# Fitting a helical minibinder to a response regulator receiver protein

The starting design is a 90-residue minibinder that lays its second and fourth helices against a response regulator receiver protein from Myxococcota.

Target sequence: MTDACDRLVMIVEDDRDVRELLAELVADEGFCTLAAANGREALDLLEQAKVDGLPCVILLDILMPIVDGWQFRAMQENDATLAGIPVVVLSAHADGPTAAQRMRAAGFVRKPVDLDTLLDVIRDHC

Starting binder: MSERERRIEELLEGFRKADPDKAADYMLEIQANLWALEEEGKIKAALSLLEKYIEIHKEQLKKAKEKRAKKYIEYYIAEAEVFEERLRAQ

Predicted starting complex, target first:
């Protein structure tokens, strides 16, 4: 399809208000956004994105539930088409860097998110 | 009032008065200490101090003139309210 966005950012965040506000902030900077409430919804959206255009980066909020984020990452890594998409972990917890390393994430952003820092990280992958 | 609670009160005063370029450092330290209170089981203290933290953001939102700055503050409030909801459920 000729209208695929080549700067598509996926956001995985379970709180609706946080998810929508982050998506608006990222969209205001000229990115397309694809938002999921959990890891399963993210995987379903990524299956469609194989046809419509894959995201250049996935922002994964693992604060709660961590188990869902781990399951998402494992399934993504086992899919040859999805495995190469960089994942940046968003976490407010001191163990966030360790969790990001265990997930083999491309990066980590500590919450509360410095949005200028987050946007720089997104630009590095898109 | 515990030593940690006093520290958070000091950080909240600093955050209210902070220049924009230092605000992120205050937010990080306030959140780290609020989580420590939660881990220590001091849920009522964490809630009370988190409500003050949210109120400072709301004051900043009222004063903000730029659309981008307002969206940032709204995002920070939304994140803090998720934490507040988790504390109230305990």
């Amino acid at each position: 399809m000729t209208d695929a966005c080549d700067r598509l950012v996926m956001i995985v965040e379970d709180d609706r208000d946080v998810r929508e506000l982050l998506a608006e902030l990222v969209a205001d900077e000229g990115f397309c956004t694809l938002a999921a409430a959990n890891g399963r919804e993210a995987l379903d959206l990524l299956e469609q994105a194989k046809v419509d255009g894959l995201p250049c980066v996935i922002l994964l909020d693992i604060l709660m539930p961590i188990v869902d984020g781990w399951q998402f990452r494992a399934m993504q890594e086992n899919d040859a088409t999805l495995a190469g998409i960089p994942v940046v972990v968003l976490s407010a917890h001191a163990d966030g860097p360790t969790a990001a390393q265990r997930m083999r994430a491309a990066g980590f952003v500590r919450k509360p998110v410095d949005l200028d820092t987050l946007l720089d990280v997104i630009r590095d992958h898109c | 009032m515990s030593e940690r609670e006093r520290r958070i009160e000091e950080l909240l005063e600093g955050f209210r008065k902070a220049d924009p370029d230092k605000a992120a450092d205050y937010m990080l330290e306030i959140q780290a200490n609020l989580w420590a209170l939660e881990e220590e089981g001091k849920i009522k203290a964490a809630l009370s101090l988190l409500e003050k933290y949210i109120e400072i953001h709301k004051e900043q939102l009222k004063k903000a003139k730029e659309k981008r700055a307002k969206k940032y503050i709204e995002y920070y409030i939304a994140e803090a309210e998720v934490f507040e909801e988790r504390l109230r459920a305990q």

Helix 4 supplies most of the interface. Its Tyr75 sits in a hydrophobic patch formed by target Val18, Leu21, Leu22, Leu25 and Val113. Around it, binder Arg68 pairs with target Glu29 and Asp116, Lys71 with target Asp28, and Glu79 with target Lys111. Helix 2 covers the target loops bearing Ala92 and Pro112.

All structures and outcomes here are computed predictions, not measurements. Each design is built on and compared with the best so far, the reference. Mutations are always in the binder.

## Design 1: Gln31→Met and Arg68→Leu

With Gln31→Met and Arg68→Leu, the binder is expected to bind far less tightly. Gln31 originally rests on target Pro112, and leucine cannot reproduce the salt bridges of Arg68. Lost charge pairing is a plausible cause, but the variant has no reliable pose to inspect.

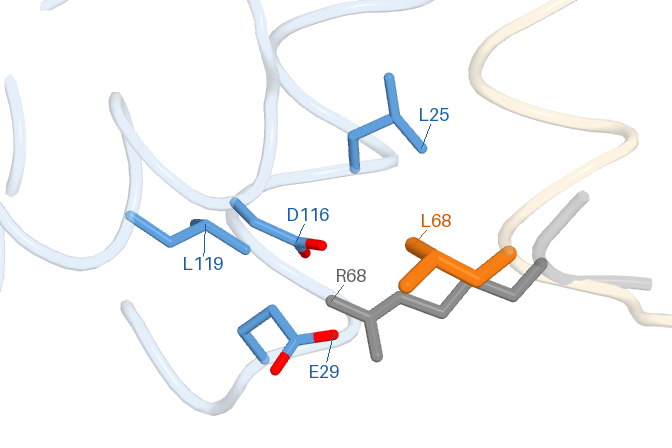
Arg68→Leu overlaid on the earlier pose, with the old side chain gray, the new one orange, and target Leu25, Glu29, Asp116 and Leu119 blue. The close-ups each come from a single predicted structure, whose polar contacts are dashed; the description keeps to bonds found in a majority of the models.

## Design 2: Ala78→Ile and Glu79→Lys

The Ala78→Ile, Glu79→Lys variant shows greatly reduced predicted binding. Its placement is uncertain, but in the reference geometry lysine would face target Lys111, turning attraction into repulsion. Isoleucine might also crowd target Asp17 and Val18.

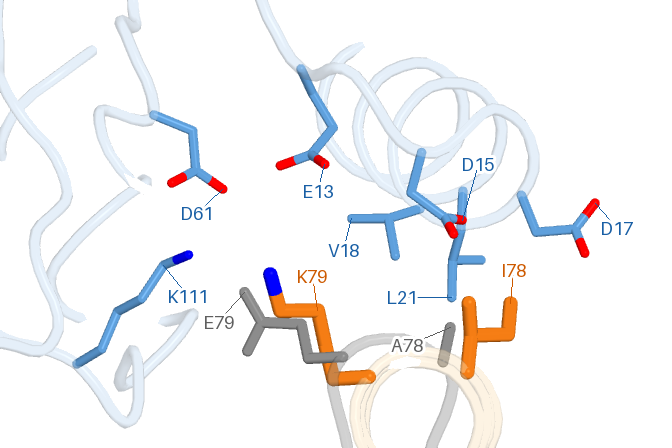
Glu79→Lys and Ala78→Ile near target Asp17, Val18 and Lys111.

## Design 3: Tyr75→Arg and Glu79→Arg

Applied together, Tyr75→Arg and Glu79→Arg are predicted to be highly detrimental to binding. No convincing pose emerges. Presumably it is costly both to put a charge in the hydrophobic patch and to give up the salt bridge to target Lys111.

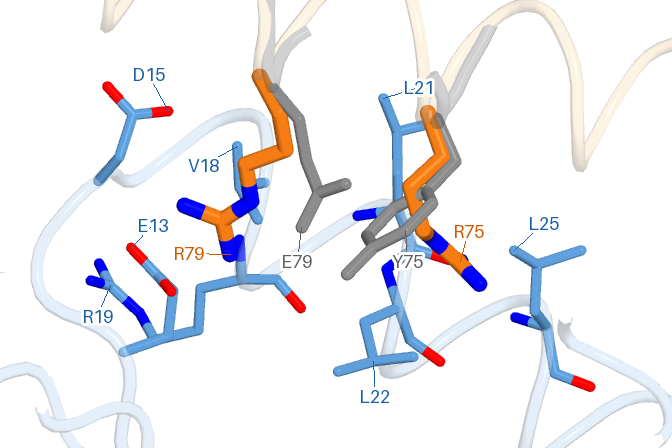
Tyr75→Arg and Glu79→Arg overlaid on the earlier pose, near target Val18, Leu21, Leu22 and Leu25.

## Design 4: Lys22→Asn and Tyr76→Met

My expectation is that Lys22→Asn with Tyr76→Met strengthens binding. Methionine stays against target Pro112 but gives up the tyrosine's hydrogen bond to the backbone of target Val113, which binder Tyr72 now takes over. A flexible side chain may let its neighbour settle better. Binder position 22, in a loop, makes no lasting target contact, though it could contribute indirectly. Both mutations carry forward.

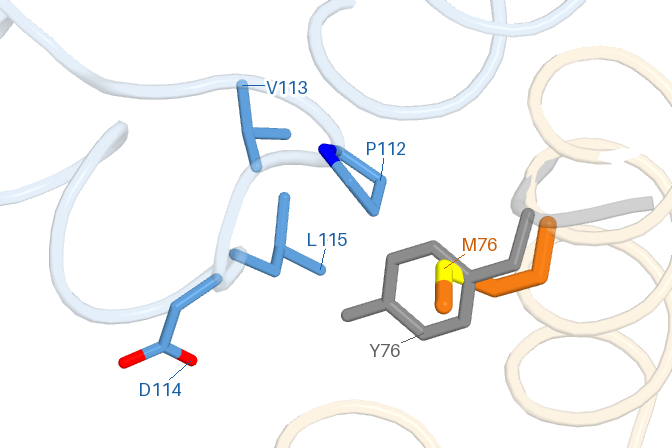
Tyr76→Met beside target Pro112, Val113, Asp114 and Leu115.

## Design 5: Lys71→Tyr and Tyr75→Ile

In the presence of Lys71→Tyr and Tyr75→Ile, modelled binding appears sharply diminished. The variant cannot be placed with confidence. Tyrosine cannot replace the salt bridge to target Asp28, while isoleucine lacks the reach and hydroxyl of Tyr75, which in the reference also bonds to the target's Val113 backbone. Either loss could matter.

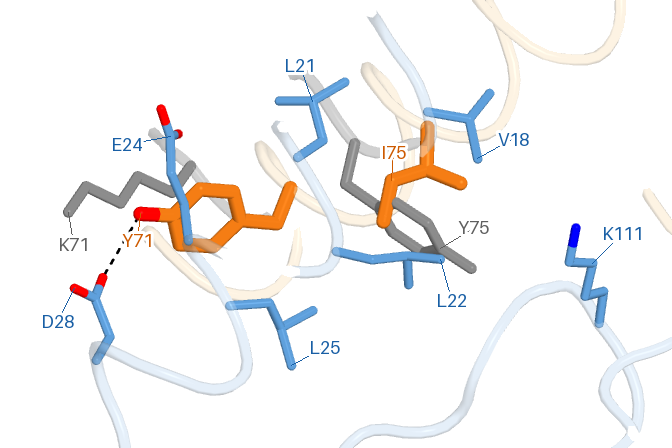
Tyr75→Ile and Lys71→Tyr near target Leu21, Leu25 and Asp28.

## Design 6: Trp35→Gln and Ala78→Arg

Against the reference, the predicted outcome for Trp35→Gln with Ala78→Arg is a wash. Glutamine gives up tryptophan's packing on target Arg110, Lys111 and Pro112 but hydrogen-bonds to the backbone of target Ala92. Arg78 adds salt bridges to target Asp15 and Asp17. Gains and losses may cancel, and neither mutation is kept.

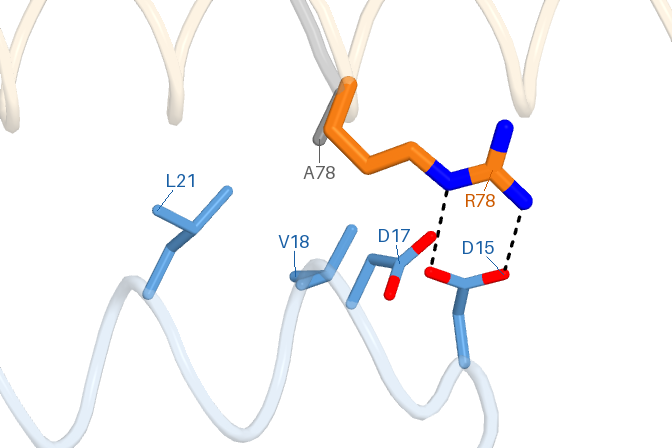
Ala78→Arg beside target Asp15, Asp17, Val18 and Leu21.

## Design 7: Glu74→Ser and Glu79→Arg

With Glu74→Ser and Glu79→Arg, much weaker binding is expected. Serine still touches target Leu21. Arg79 finds salt bridges to target Glu13 and Asp61, but sits beside the positive target Lys111, the glutamate's former partner. The new pairings apparently do not compensate.

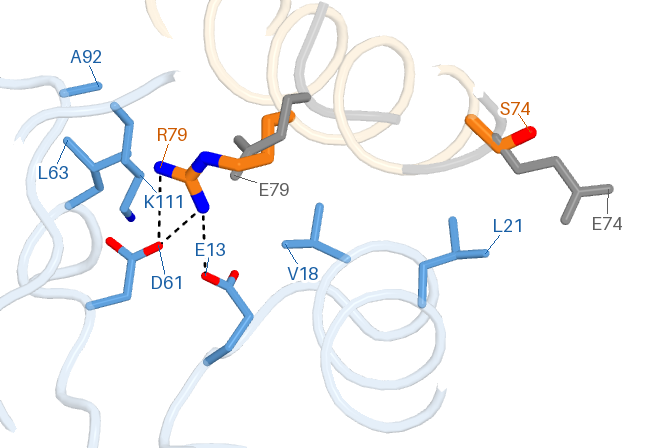
Glu79→Arg and Glu74→Ser with target Glu13, Leu21, Asp61 and Lys111.

## Design 8: Met76→Phe and Ala78→Lys

The Met76→Phe, Ala78→Lys variant shows essentially unchanged computed binding. Phenylalanine lies on target Pro112 as methionine does, and Lys78 pairs with target Asp17. Again a positive charge here brings no evident benefit, perhaps because water competes for the salt bridge. The reference stands.

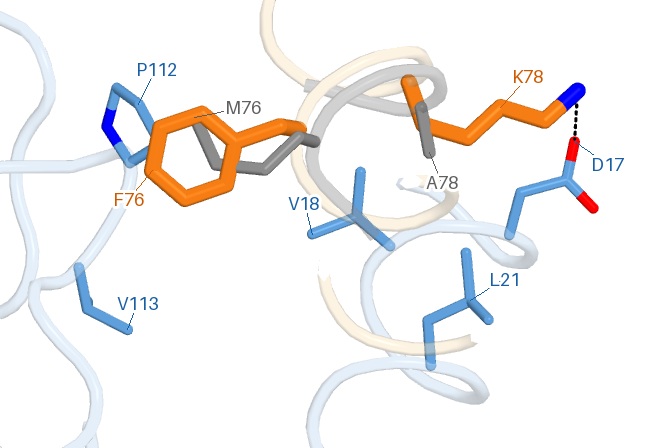
Ala78→Lys and Met76→Phe with target Asp17, Leu21 and Pro112.

## Design 9: Trp35→Leu and Glu74→Arg

In this binder, Trp35→Leu and Glu74→Arg are predicted to benefit binding. Leucine retains only the contact with target Ala92, and Arg74 leans on target Leu21 as the glutamate does. These contacts do not readily explain the gain, although arginine may suit the acidic target helix opposite. Both mutations enter the reference.

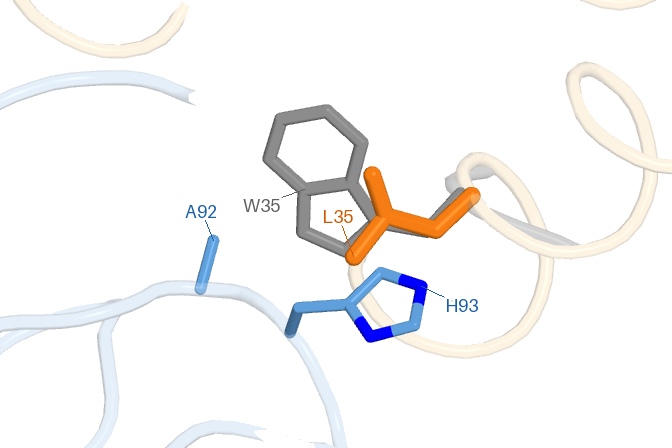
Trp35→Leu near target Ala92 and His93, with the old binder overlaid on the new pose.

## Design 10: Met27→Tyr and Gln31→Leu

I expect Met27→Tyr with Gln31→Leu to weaken binding. Met27 only grazes target Pro112, and tyrosine finds no stable contact. Leu31 remains on that proline, while binder Leu28 moves from target Arg110 to Pro112 and Asp114. These small rearrangements offer no clear cause.

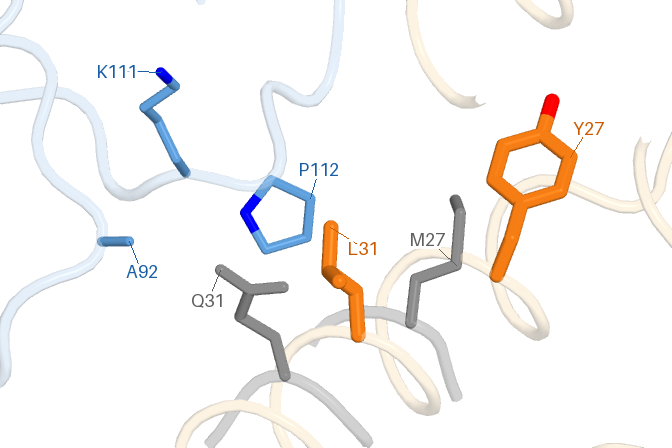
Gln31→Leu and Met27→Tyr near target Ala92, Lys111 and Pro112.

## Design 11: Arg68→Pro and Glu79→Val

With Arg68→Pro and Glu79→Val present, predicted binding falls steeply. Proline abandons the salt bridges to target Glu29 and Asp116. Valine still touches target Val18 and Lys111 but cannot pair with the lysine's charge. Lost electrostatics probably matter, and proline may also disturb helix 4.

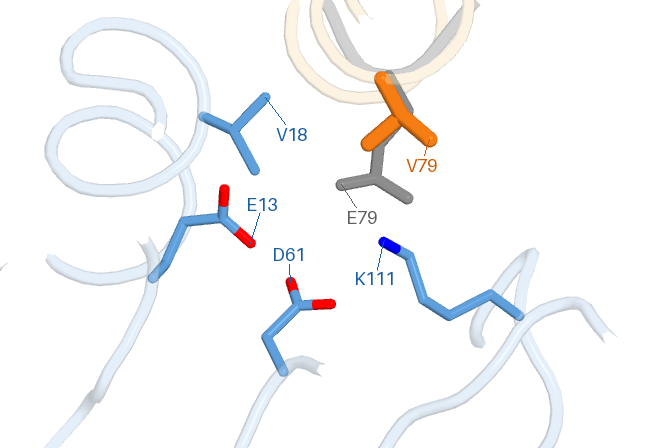
Glu79→Val among target Glu13, Val18, Asp61 and Lys111.

## Design 12: Gln31→His and Ser48→Glu

For Gln31→His with Ser48→Glu, the computed comparison with the reference is about even. Histidine preserves the packing against target Pro112, and position 48, on binder helix 3, has no persistent target contact either way. Neither mutation is retained.

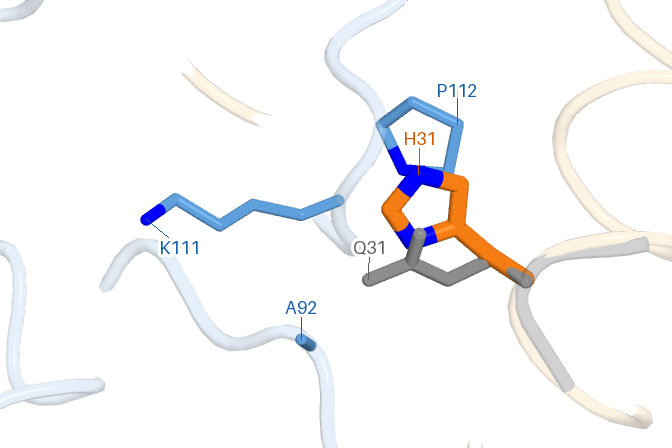
Gln31→His beside target Ala92, Lys111 and Pro112.

## Design 13: Tyr75→Leu and Ala78→Phe

With Tyr75→Leu and Ala78→Phe, the binder is expected to hold far less tightly. Leucine stays in the hydrophobic patch but no longer reaches target Leu22 or Val113. Phe78 meets target Leu21, which binder Arg74 leaves. An underfilled patch, extra bulk beside it, or both could be responsible.

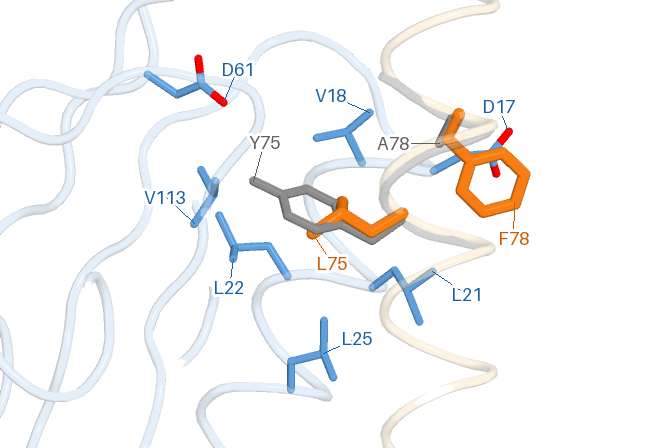
Tyr75→Leu and Ala78→Phe with target Val18, Leu21, Leu22 and Val113.

## Design 14: Gln31→Asp and Tyr72→Leu

The Gln31→Asp, Tyr72→Leu variant shows reduced modelled binding. Leu72 keeps its contact with target Leu25 but loses target Leu115 and the hydrogen bond to the target's Val113 backbone. That seems a likely cost, although Asp31 also sets a charge against the nonpolar target Pro112.

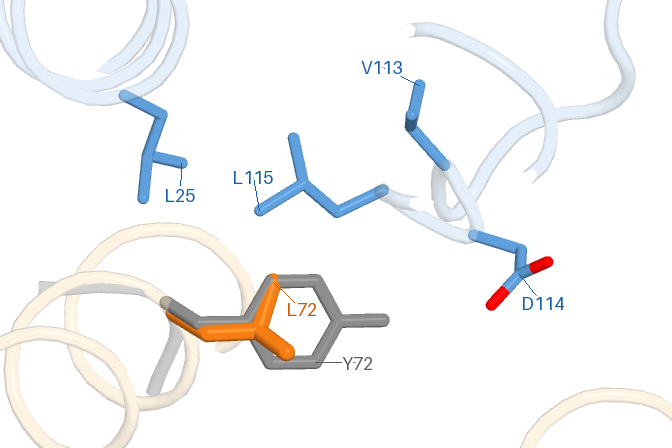
Tyr72→Leu near target Leu25, Val113 and Leu115.

## Design 15: Leu35→Gln and His57→Leu

Together, Leu35→Gln and His57→Leu are predicted to improve binding. Where leucine simply touches target Ala92, glutamine hydrogen-bonds to the backbones of target Ala92 and Lys111. Binder Glu39 also gains packing on target Ala94 and a salt bridge to target Arg110.

This polar network is an attractive explanation, but Gln35 also appears in the neutral design 6. Leu57, which like the histidine makes no regular target contact, may help through the binder's own fold. Both mutations carry forward.

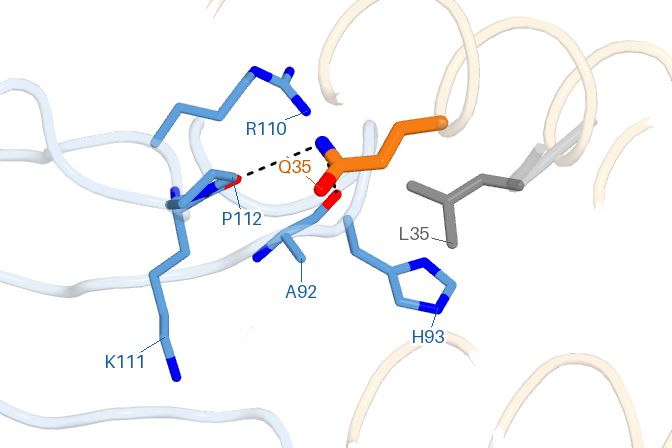
Leu35→Gln with target Ala92, Arg110 and Lys111.

## Design 16: Lys71→Ile and Arg74→Met

My prediction is that Lys71→Ile with Arg74→Met greatly weakens binding. The salt bridge to target Asp28 disappears and the binder shifts, putting Ile71 in the hydrophobic patch and Met74 on target Asp17 and Val18. Helix 2 loses contacts with target Lys111, Pro112 and Asp114. The added hydrophobic surface may pull the binder out of register.

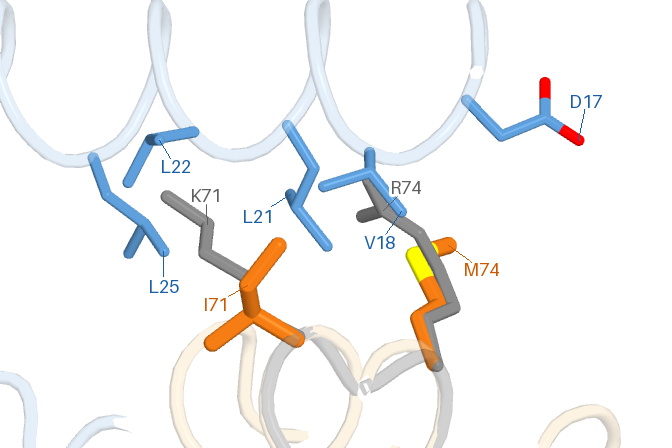
Lys71→Ile and Arg74→Met near target Asp17, Val18, Leu21 and Leu25, with the old binder overlaid on the new pose.

## Design 17: Tyr75→Trp and Arg86→Tyr

In the presence of Tyr75→Trp and Arg86→Tyr, computed binding appears much diminished. Tryptophan covers target Val18, Leu21, Leu22 and Leu25 but loses the backbone hydrogen bond to target Val113, and binder Met76 comes off target Pro112. The larger ring may displace its neighbours. Binder position 86 only brushes the target before and after.

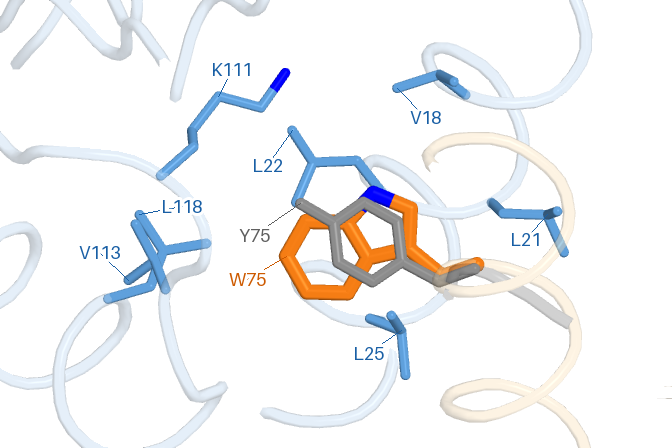
Tyr75→Trp among target Val18, Leu21, Leu22, Leu25 and Val113.

## The resulting binder

Design 15 is the best overall, with a confidently modelled interface and far better predicted binding than the start. It carries Lys22→Asn, Trp35→Gln, His57→Leu, Glu74→Arg and Tyr76→Met.

Final binder: MSERERRIEELLEGFRKADPDNAADYMLEIQANLQALEEEGKIKAALSLLEKYIEILKEQLKKAKEKRAKKYIRYMIAEAEVFEERLRAQ

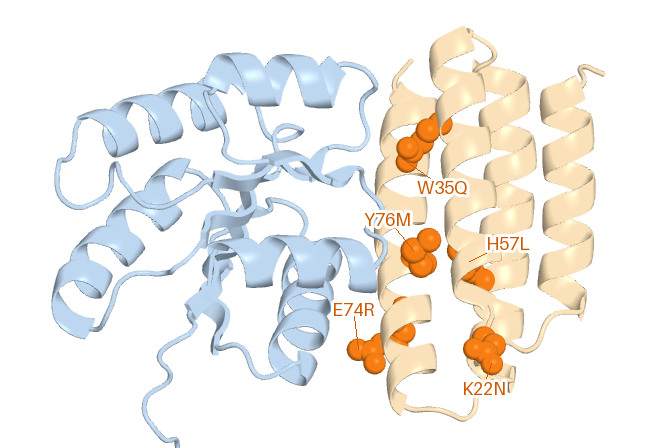
The final complex, with the target pale blue, the binder pale orange and side chains that differ from the start as orange spheres.

## What this target wants

Because the mutations come in pairs, preferences at single positions are inferences. At the centre, the predictions favor binder Tyr72 and Tyr75, which combine a hydrophobic ring with hydrogen bonding to the target's Val113 backbone. Beside them, methionine or perhaps phenylalanine at binder position 76 suits target Pro112.

Around this core, they favor complementary charges: binder Arg68, Lys71 and Glu79 opposite target Glu29, Asp28 and Lys111, with Arg74 facing the acidic helix. On binder helix 2, they favor glutamine or histidine at 31 and a polar patch of Gln35 and Glu39, accompanied by Leu57 on helix 3. Alanine suffices at binder position 78, where positive residues bring no evident gain.

The predictions argue against replacing binder Tyr75, removing or reversing the charge of Glu79, and trading the salt bridges of Arg68 or Lys71 for hydrophobic side chains. Every design containing such a change is predicted to bind far more weakly.